Target, a putative pre-16S rRNA nuclease from Bacillota: MQRKMGIDYGDKRIGIALTDALCIISSPYEVYQNKGIDDAISHIASLVKEYNVCEIAMGLPVNMDGTEGERAILHREIGEKIAIQTGVKVFYIDERLTSAEAEEILISSGVRREKRKELIDKISAQIILQTHIESKRGL

Starting nanobody, numbered sequentially along its chain: EVQLVESGGGLVQAGESLRLSCAASGSTSGIVFMGWYRQPPGKQREGVAAIFSRGRTSYAESVKGRFAISKANAKNTVYLQMNSLRPEDTAVYYCKVQQLLINYWGQGTQVTVSS

Predicted structure:
């Protein structure tokens, strides 16, 4: 049985989530300190091998009007490099809804604003991955 | 802090039904999901069904069409309706609640399906 991975890529921190062995429930796994694109891709590739990852869901920071700006283009480029290095298909998940869901959870929890940043990276990666899993239910 | 109370397990014959429940109490804000895992004899714990914060559900392929997860109106109790049970559904079933980054597990309830 293989796992799926979710990635919330950020300039300073990368949120990573993994599924269970049946690929149905996402869980937060790691926040990795981003030391540069090449280092991040190497780290992700090592996790892909370690956990036998078969698919990757990567967040795509689309503009609020639905267009793709410079950050979305960069994330697609990073995702393509990951796909080339790992041989694993990368799917891109619109972050507008997943970020809103993560924020709702954190606001409802009463966690202080300064502590939300530490939590949101992992929860966002988890929600990105869960959104991907649900989008494939009809296949 | 979240406390979980599981109920509804037991011994049944193949083709019968069971309904598991898991009541969450304490501080229940910030829940990411509530769900069920199972551990068959001699195997690793595996996900069965989950319901996420906006009501999305996910099911293991082996239980789709037979099992249904739902939440009570109070949002603090999750149910797993298990229909058309098979011997391979025999396992200890665990409720799991994720609050922010913290996972809470039930003590487990045995489900045994005899042929």
């Amino acid at each position: 049985m293989q796992r799926k991975m979710g990635i919330d890529y950020g300039d300073k921190r990368i949120g990573i989530a993994l599924t269970d062995a049946l690929c149905i429930i996402s869980s937060p796994y790691e926040v990795y300190q981003n030391k540069g694109i090449d280092d991040a891709i190497s780290h992700i590739a090592s996790l892909v091998k370690e956990y036998n990852v078969c698919e990757i869901a990567m967040g795509l920071p689309v503009n609020m009007d639905g267009t793709e700006g410079e950050r979305a283009i960069l994330h697609r480029e990073i995702g393509e490099k990951i796909a080339i290095q790992t041989g694993v298909k990368v799917f891109y998940i619109d972050e507008r809804l997943t970020s809103a869901e993560a924020e709702e959870i954190l606001i409802s929890s009463g966690v202080r604003r300064e502590k939300r940043k530490e939590l949101i990276d992992k929860i966002s990666a988890q929600i990105i991955l869960q959104t991907h899993i649900e989008s494939k239910r009809g296949l | 802090e979240v406390q979980l109370v599981e109920s509804g397990g037991g011994l049944v014959q193949a083709g019968e039904s069971l309904r598991l429940s898991c009541a969450a109490s304490g501080s229940t804000s910030g829940i990411v999901f509530m769900g069920w895992y199972r551990q068959p004899p001699g195997k690793q714990r595996e996900g069965v069904a989950a319901i996420f914060s906006r009501g999305r559900t996910s099911y293991a392929e082996s239980v789709k069409g037979r099992f249904a997860i739902s939440k009570a109106n109070a949002k603090n109790t999750v149910y797993l309706q298990m229909n058309s049970l098979r011997p391979e559904d025999t396992a200890v079933y665990y409720c799991k609640v994720q609050q922010l980054l913290i996972n809470y597990w039930g003590q487990g309830t045995q489900v045994t399906v005899s042929s």

The site combines a target loop and strand (D20 to P28) with helices carrying E101, I105, S109, K122, Q126 and E134. The nanobody starts with F33, Y37 and A50 around target I25, CDR2 against the helices, and CDR3 reaching target P28. Every structure and binding change here comes from computation, and none has been observed experimentally.

The first mutant swaps L to F at position 100 and L to M at 101, and computed binding drops sharply. In CDR3, L100 rests against target S109, while L101 fits among target P28, L119, K122 and I123. The mutant cannot be placed reliably, so its contacts offer no explanation.

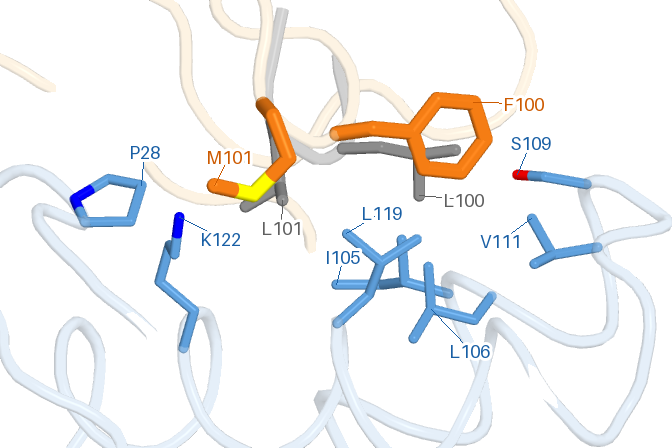
The swaps at 100 and 101 near target P28, S109, L119 and K122, with old side chains gray, new ones orange and target residues blue. These views use one predicted model apiece and draw its polar contacts as dashes; only those that persist from model to model count as bonds in the text.

Next come G to N at position 30, R to S at 54, Q to E at 98 and L to F at 101, together predicted to improve binding. In CDR1, G30 only grazes the target, whereas N30 hydrogen-bonds to the backbone of target S109 and G110 and touches V111. Position 54 trades its salt bridge with target E104 for contact with E104 and I105 and a backbone hydrogen bond to S108. E98 preserves the contacts with target P28 and Q126, and F101 retains P28 and K122. The CDR1 anchor is a plausible source of the gain, though it is not isolated. This becomes the current lead.

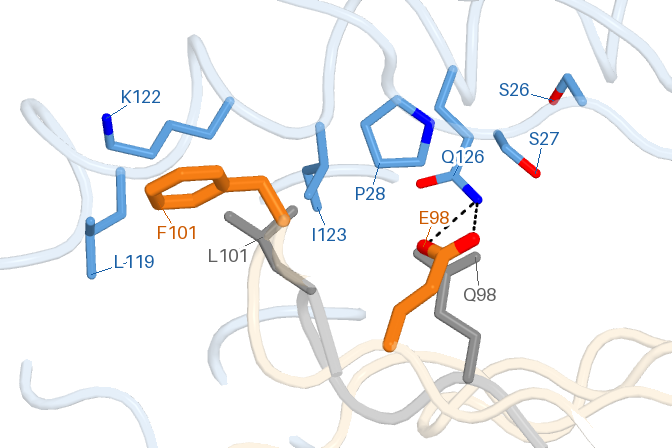
L to F at 101 and Q to E at 98, with target P28, K122 and Q126.

Swapping S to W at position 53 and L to T at 100 is predicted to impair binding. W53 still touches target S108 and S109 but lacks serine's hydrogen bonds to I105 and S108. The shorter, more polar T100 only brushes target L119, which leucine now leans on, so lost hydrophobic contact may contribute.

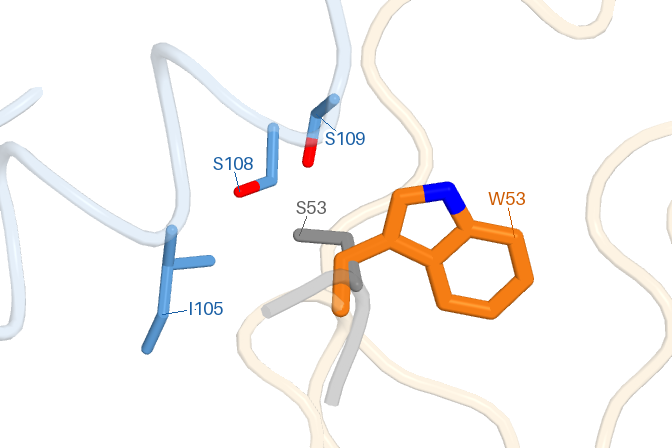
S to W at 53, with target I105, S108 and S109.

With I to T at position 31, F to R at 52, T to H at 57 and L to P at 100, predicted affinity falls steeply. No dependable pose emerges. Positions 31 and 57 are peripheral, but F52 lies against target I105, Q126 and I127, a largely greasy patch that probably suits arginine poorly. Proline could also distort CDR3.

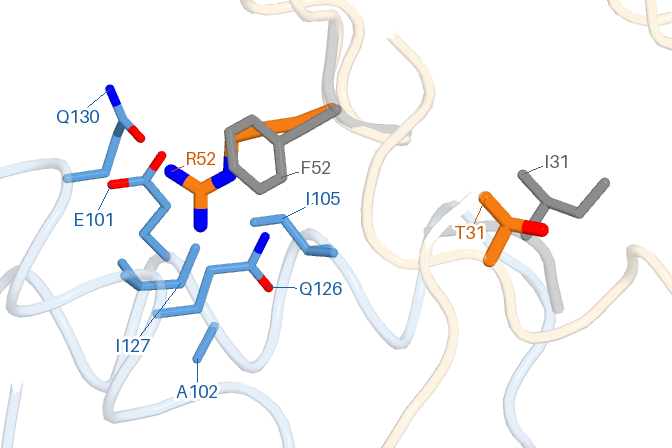
F to R at 52 and I to T at 31, overlaid on the lead's pose near target I105, Q126 and I127.

N to A at position 30, paired with I to Y at 31, is computed to be strongly unfavorable. The binding geometry is uncertain, but alanine has no amide to bond with the target backbone at S109 and G110, and tyrosine adds bulk where I31 just skims target S109.

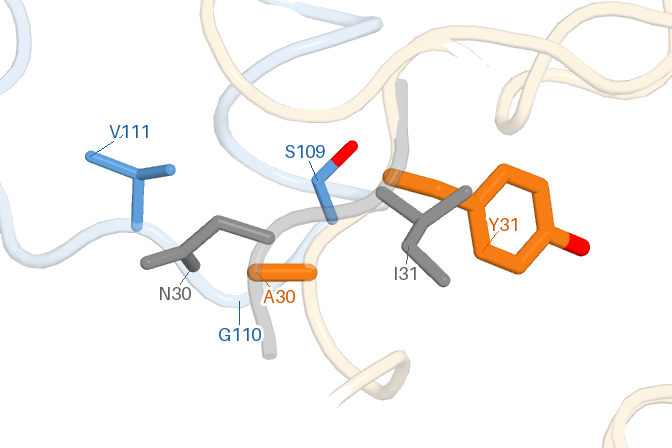
N to A at 30 and I to Y at 31, with target S109, G110 and V111.

Another mutant combines S to H at position 53, Y to D at 59, E to R at 98 and F to T at 101, and is predicted to destabilize the complex severely. The model finds no trustworthy arrangement. The replaced residues contact target S108, R137, Q126 and P28, respectively, and the charge reversal at 98 is just one suspect.

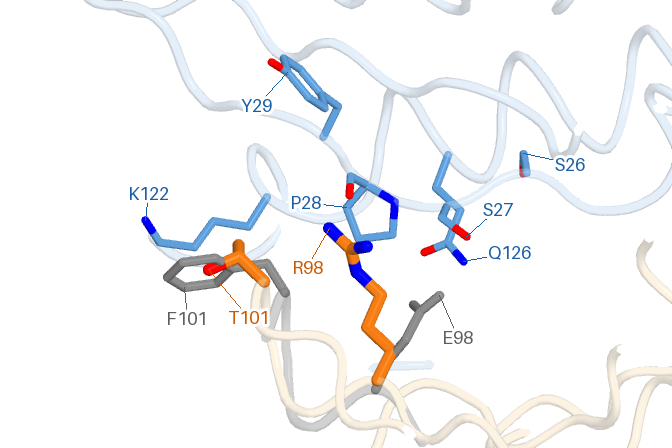
E to R at 98 and F to T at 101, overlaid on the lead's pose near target P28, K122 and Q126.

For S to A at position 53 with S to I at 58, computed binding goes up. A53 stays against target S108 and S109 without serine's hydrogen bonds. I58 gives up hydrogen bonds to target Q130 and E134 and lies along Q130 instead. Exposed hydrogen bonds compete with water, so nonpolar contact may be the better bargain here. Both swaps enter the current lead.

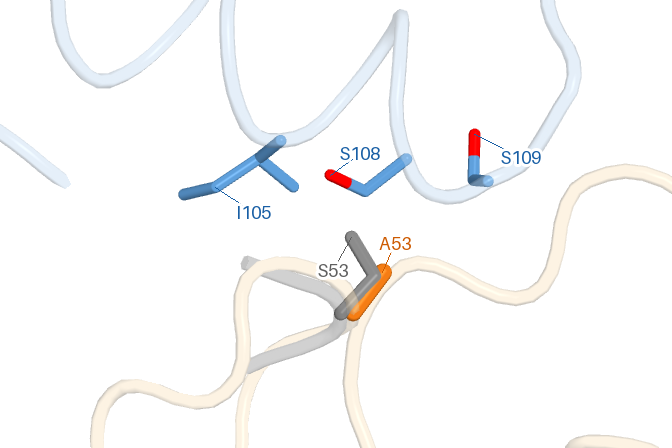
S to A at 53, with target I105, S108 and S109.

Changing F to Y at both positions 52 and 101 is predicted to stabilize the complex. Y52 keeps target I105 and I127 but leaves Q126. Y101 keeps target P28 and K122 but leaves Y29, E30 and V31. Neither hydroxyl shows a hydrogen bond to the target, so the contacts do not explain the gain. The current lead takes both tyrosines.

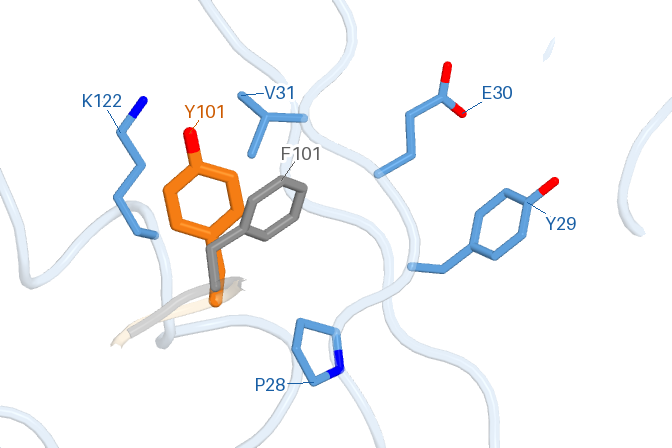
F to Y at 101, with target P28 to V31 and K122.

N to G at position 30 plus Y to F at 52 sends predicted affinity far down. G30 retains the backbone-to-backbone bond with target S109 but loses the additional bond there and the contact with V111. F52 regains target Q126. The weakened CDR1 anchor is a reasonable suspect.

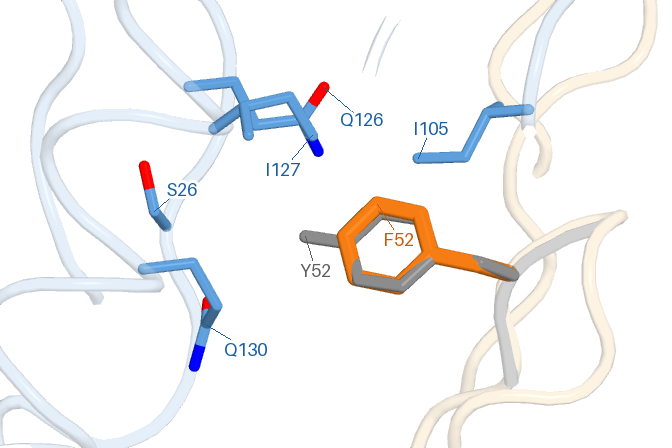
Y to F at 52, with target I105, Q126 and I127.

When Y to F at position 52 comes with L to F at 100, computed binding goes down heavily. F52 again adds target Q126, and F100 reaches target V111 as well as L119, so the contacts reveal no obvious defect. Sharing the swap at 52 with the previous mutant hints that the hydroxyl matters, without proving it.

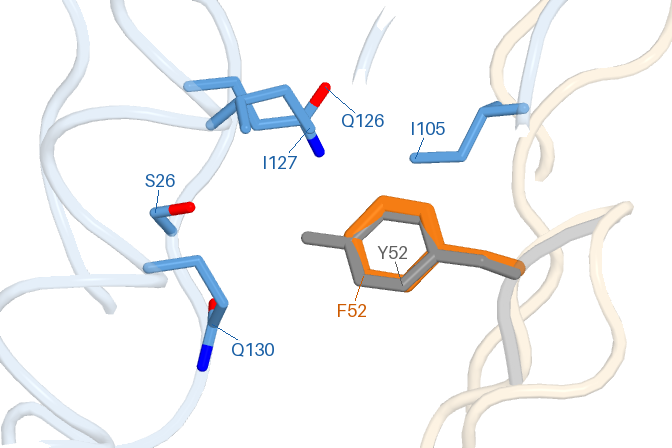
Y to F at 52, with target I105, Q126, I127 and Q130.

The combination of N to T at position 30, R to N at 56, I to S at 58 and E to Y at 98 is predicted to impair binding greatly. Its placement is unreliable. The swaps disturb contacts with target S109, Q130 and Q126, and remove the charge with which R56 forms salt bridges to target E101 and E134.

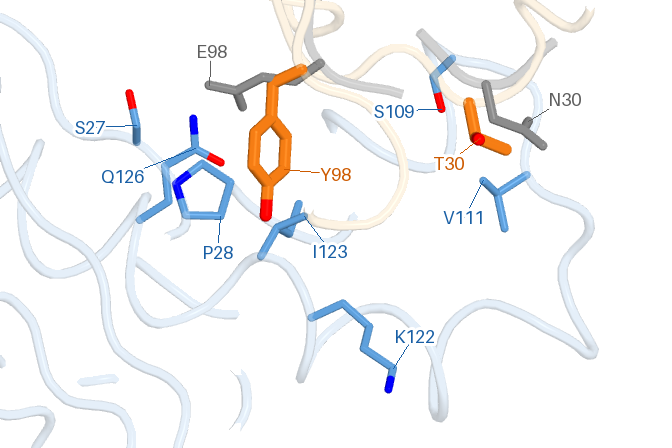
E to Y at 98 and N to T at 30, overlaid on the lead's pose near target P28, S109 and Q126.

Predicted affinity falls a long way with I to G at position 58 and N to S at 103. Glycine has no side chain to cover target Q130, and S103 loses asparagine's hydrogen bond to the backbone of target P28, perhaps because it is too short.

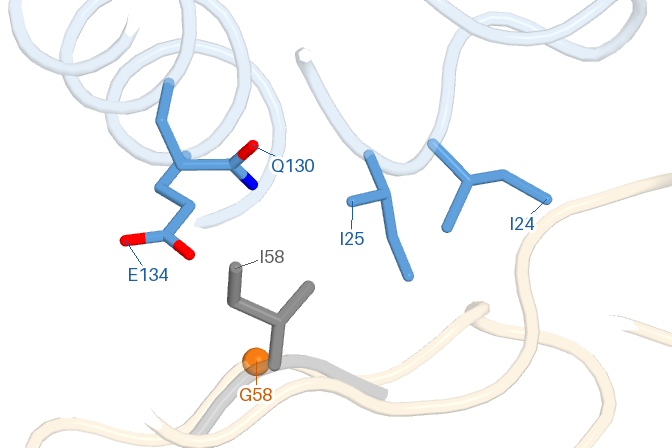
I to G at 58, with target I24, I25, Q130 and E134.

R to S at position 56 alongside Y to L at 101 is computed to be highly unfavorable. L101 still meets target P28 and K122, but S56 forfeits the salt bridges to target E101 and E134, and binder N103 loses its hydrogen bond. Binder E61 gains a salt bridge to target R137, although binder K64 also approaches that positive residue.

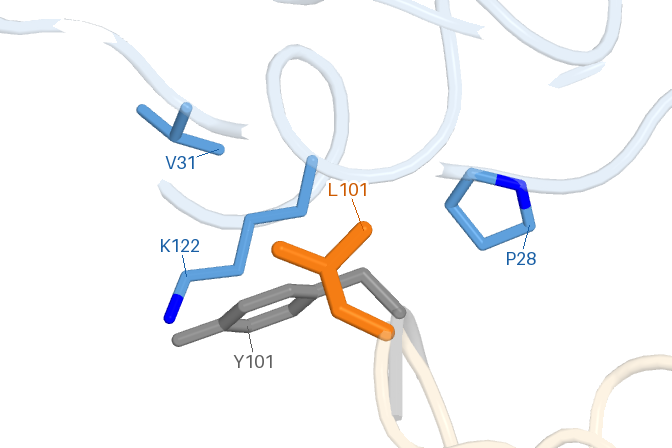
Y to L at 101, with target P28, V31 and K122.

Swapping R to G at position 56 and Y to H at 59 is predicted to destabilize the complex substantially. Neither new residue holds a lasting target contact. Since Y59 only brushes target I24, losing arginine's salt bridges is the likelier cause.

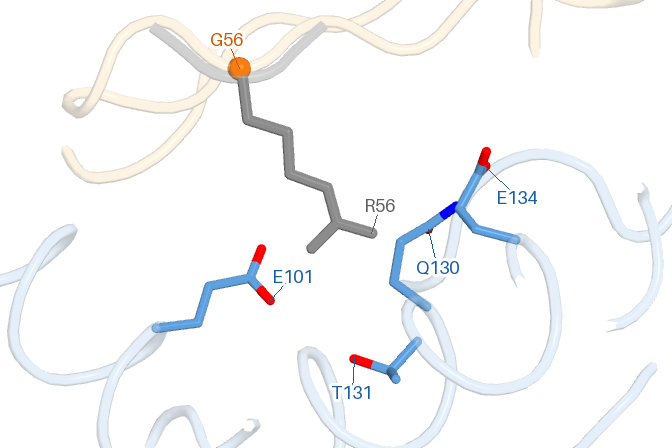
R to G at 56, with target E101, Q130, T131 and E134.

With A to V at position 53, S to T at 54, R to G at 56 and Y to L at 101, computed binding drops markedly. V53 adds target I105, T54 keeps target E104 and I105, and L101 adds target E30 and V31. G56 is out of contact, suggesting that extra surface contact cannot replace the charge pairing.

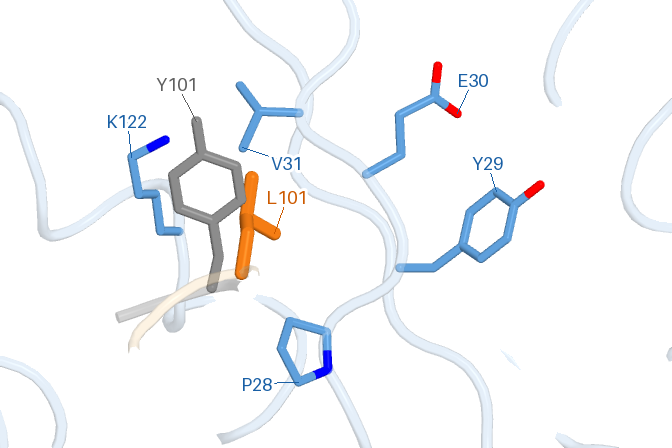
Y to L at 101, with target P28 to V31 and K122.

I to P at position 31 with F to Y at 33 is predicted to impair binding badly. Both keep their predecessors' contacts, with target S109 and I25 respectively. However, binder N30 loses a hydrogen bond to target S109 and its contact with V111, so proline may be reshaping CDR1.

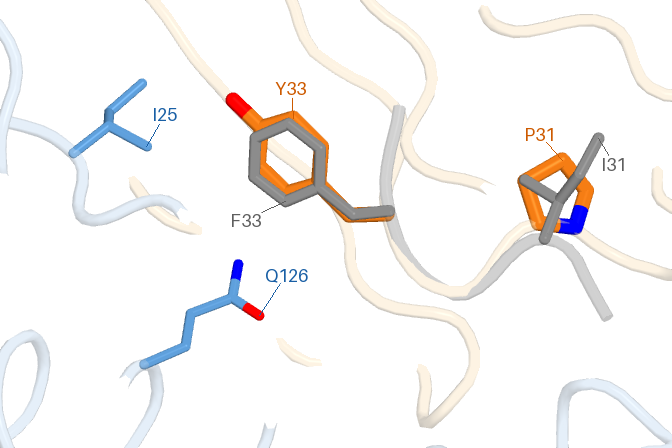
F to Y at 33 and I to P at 31, with target I25 and Q126.

The best design is the double-tyrosine lead, with a confidently modelled interface and much higher predicted affinity than the start: EVQLVESGGGLVQAGESLRLSCAASGSTSNIVFMGWYRQPPGKQREGVAAIYASGRTIYAESVKGRFAISKANAKNTVYLQMNSLRPEDTAVYYCKVEQLYINYWGQGTQVTVSS

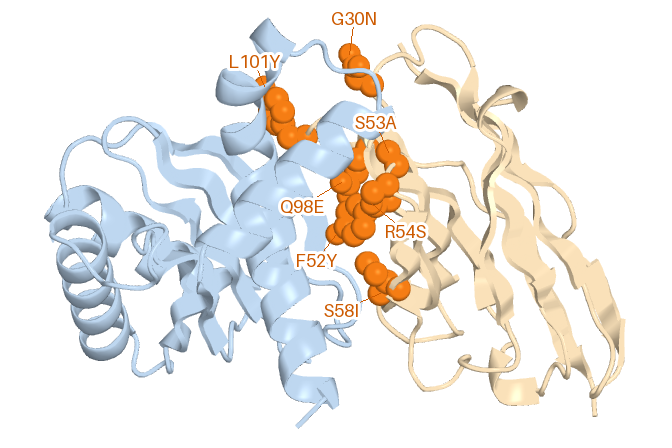
The final complex, target pale blue and binder pale orange, with side chains that differ from the start as orange spheres.

Because swaps always come in groups, single-position preferences are inferences. The predictions favor N30 bonding to the target's S109 backbone, a positive R56 between target E101 and E134, and tyrosines at 52 and 101, against target I105/I127 and P28/K122 respectively. They also favor small residues at 53 and 54, I58 along target Q130, L100 on target L119, and hydrogen-bonding E98 and N103 facing target Q126 and P28. Binder F33 and Y37 cover target I25. They argue against removing the amide at 30 or the charge at 56, adding bulk at 53, and putting proline at 31 or 100.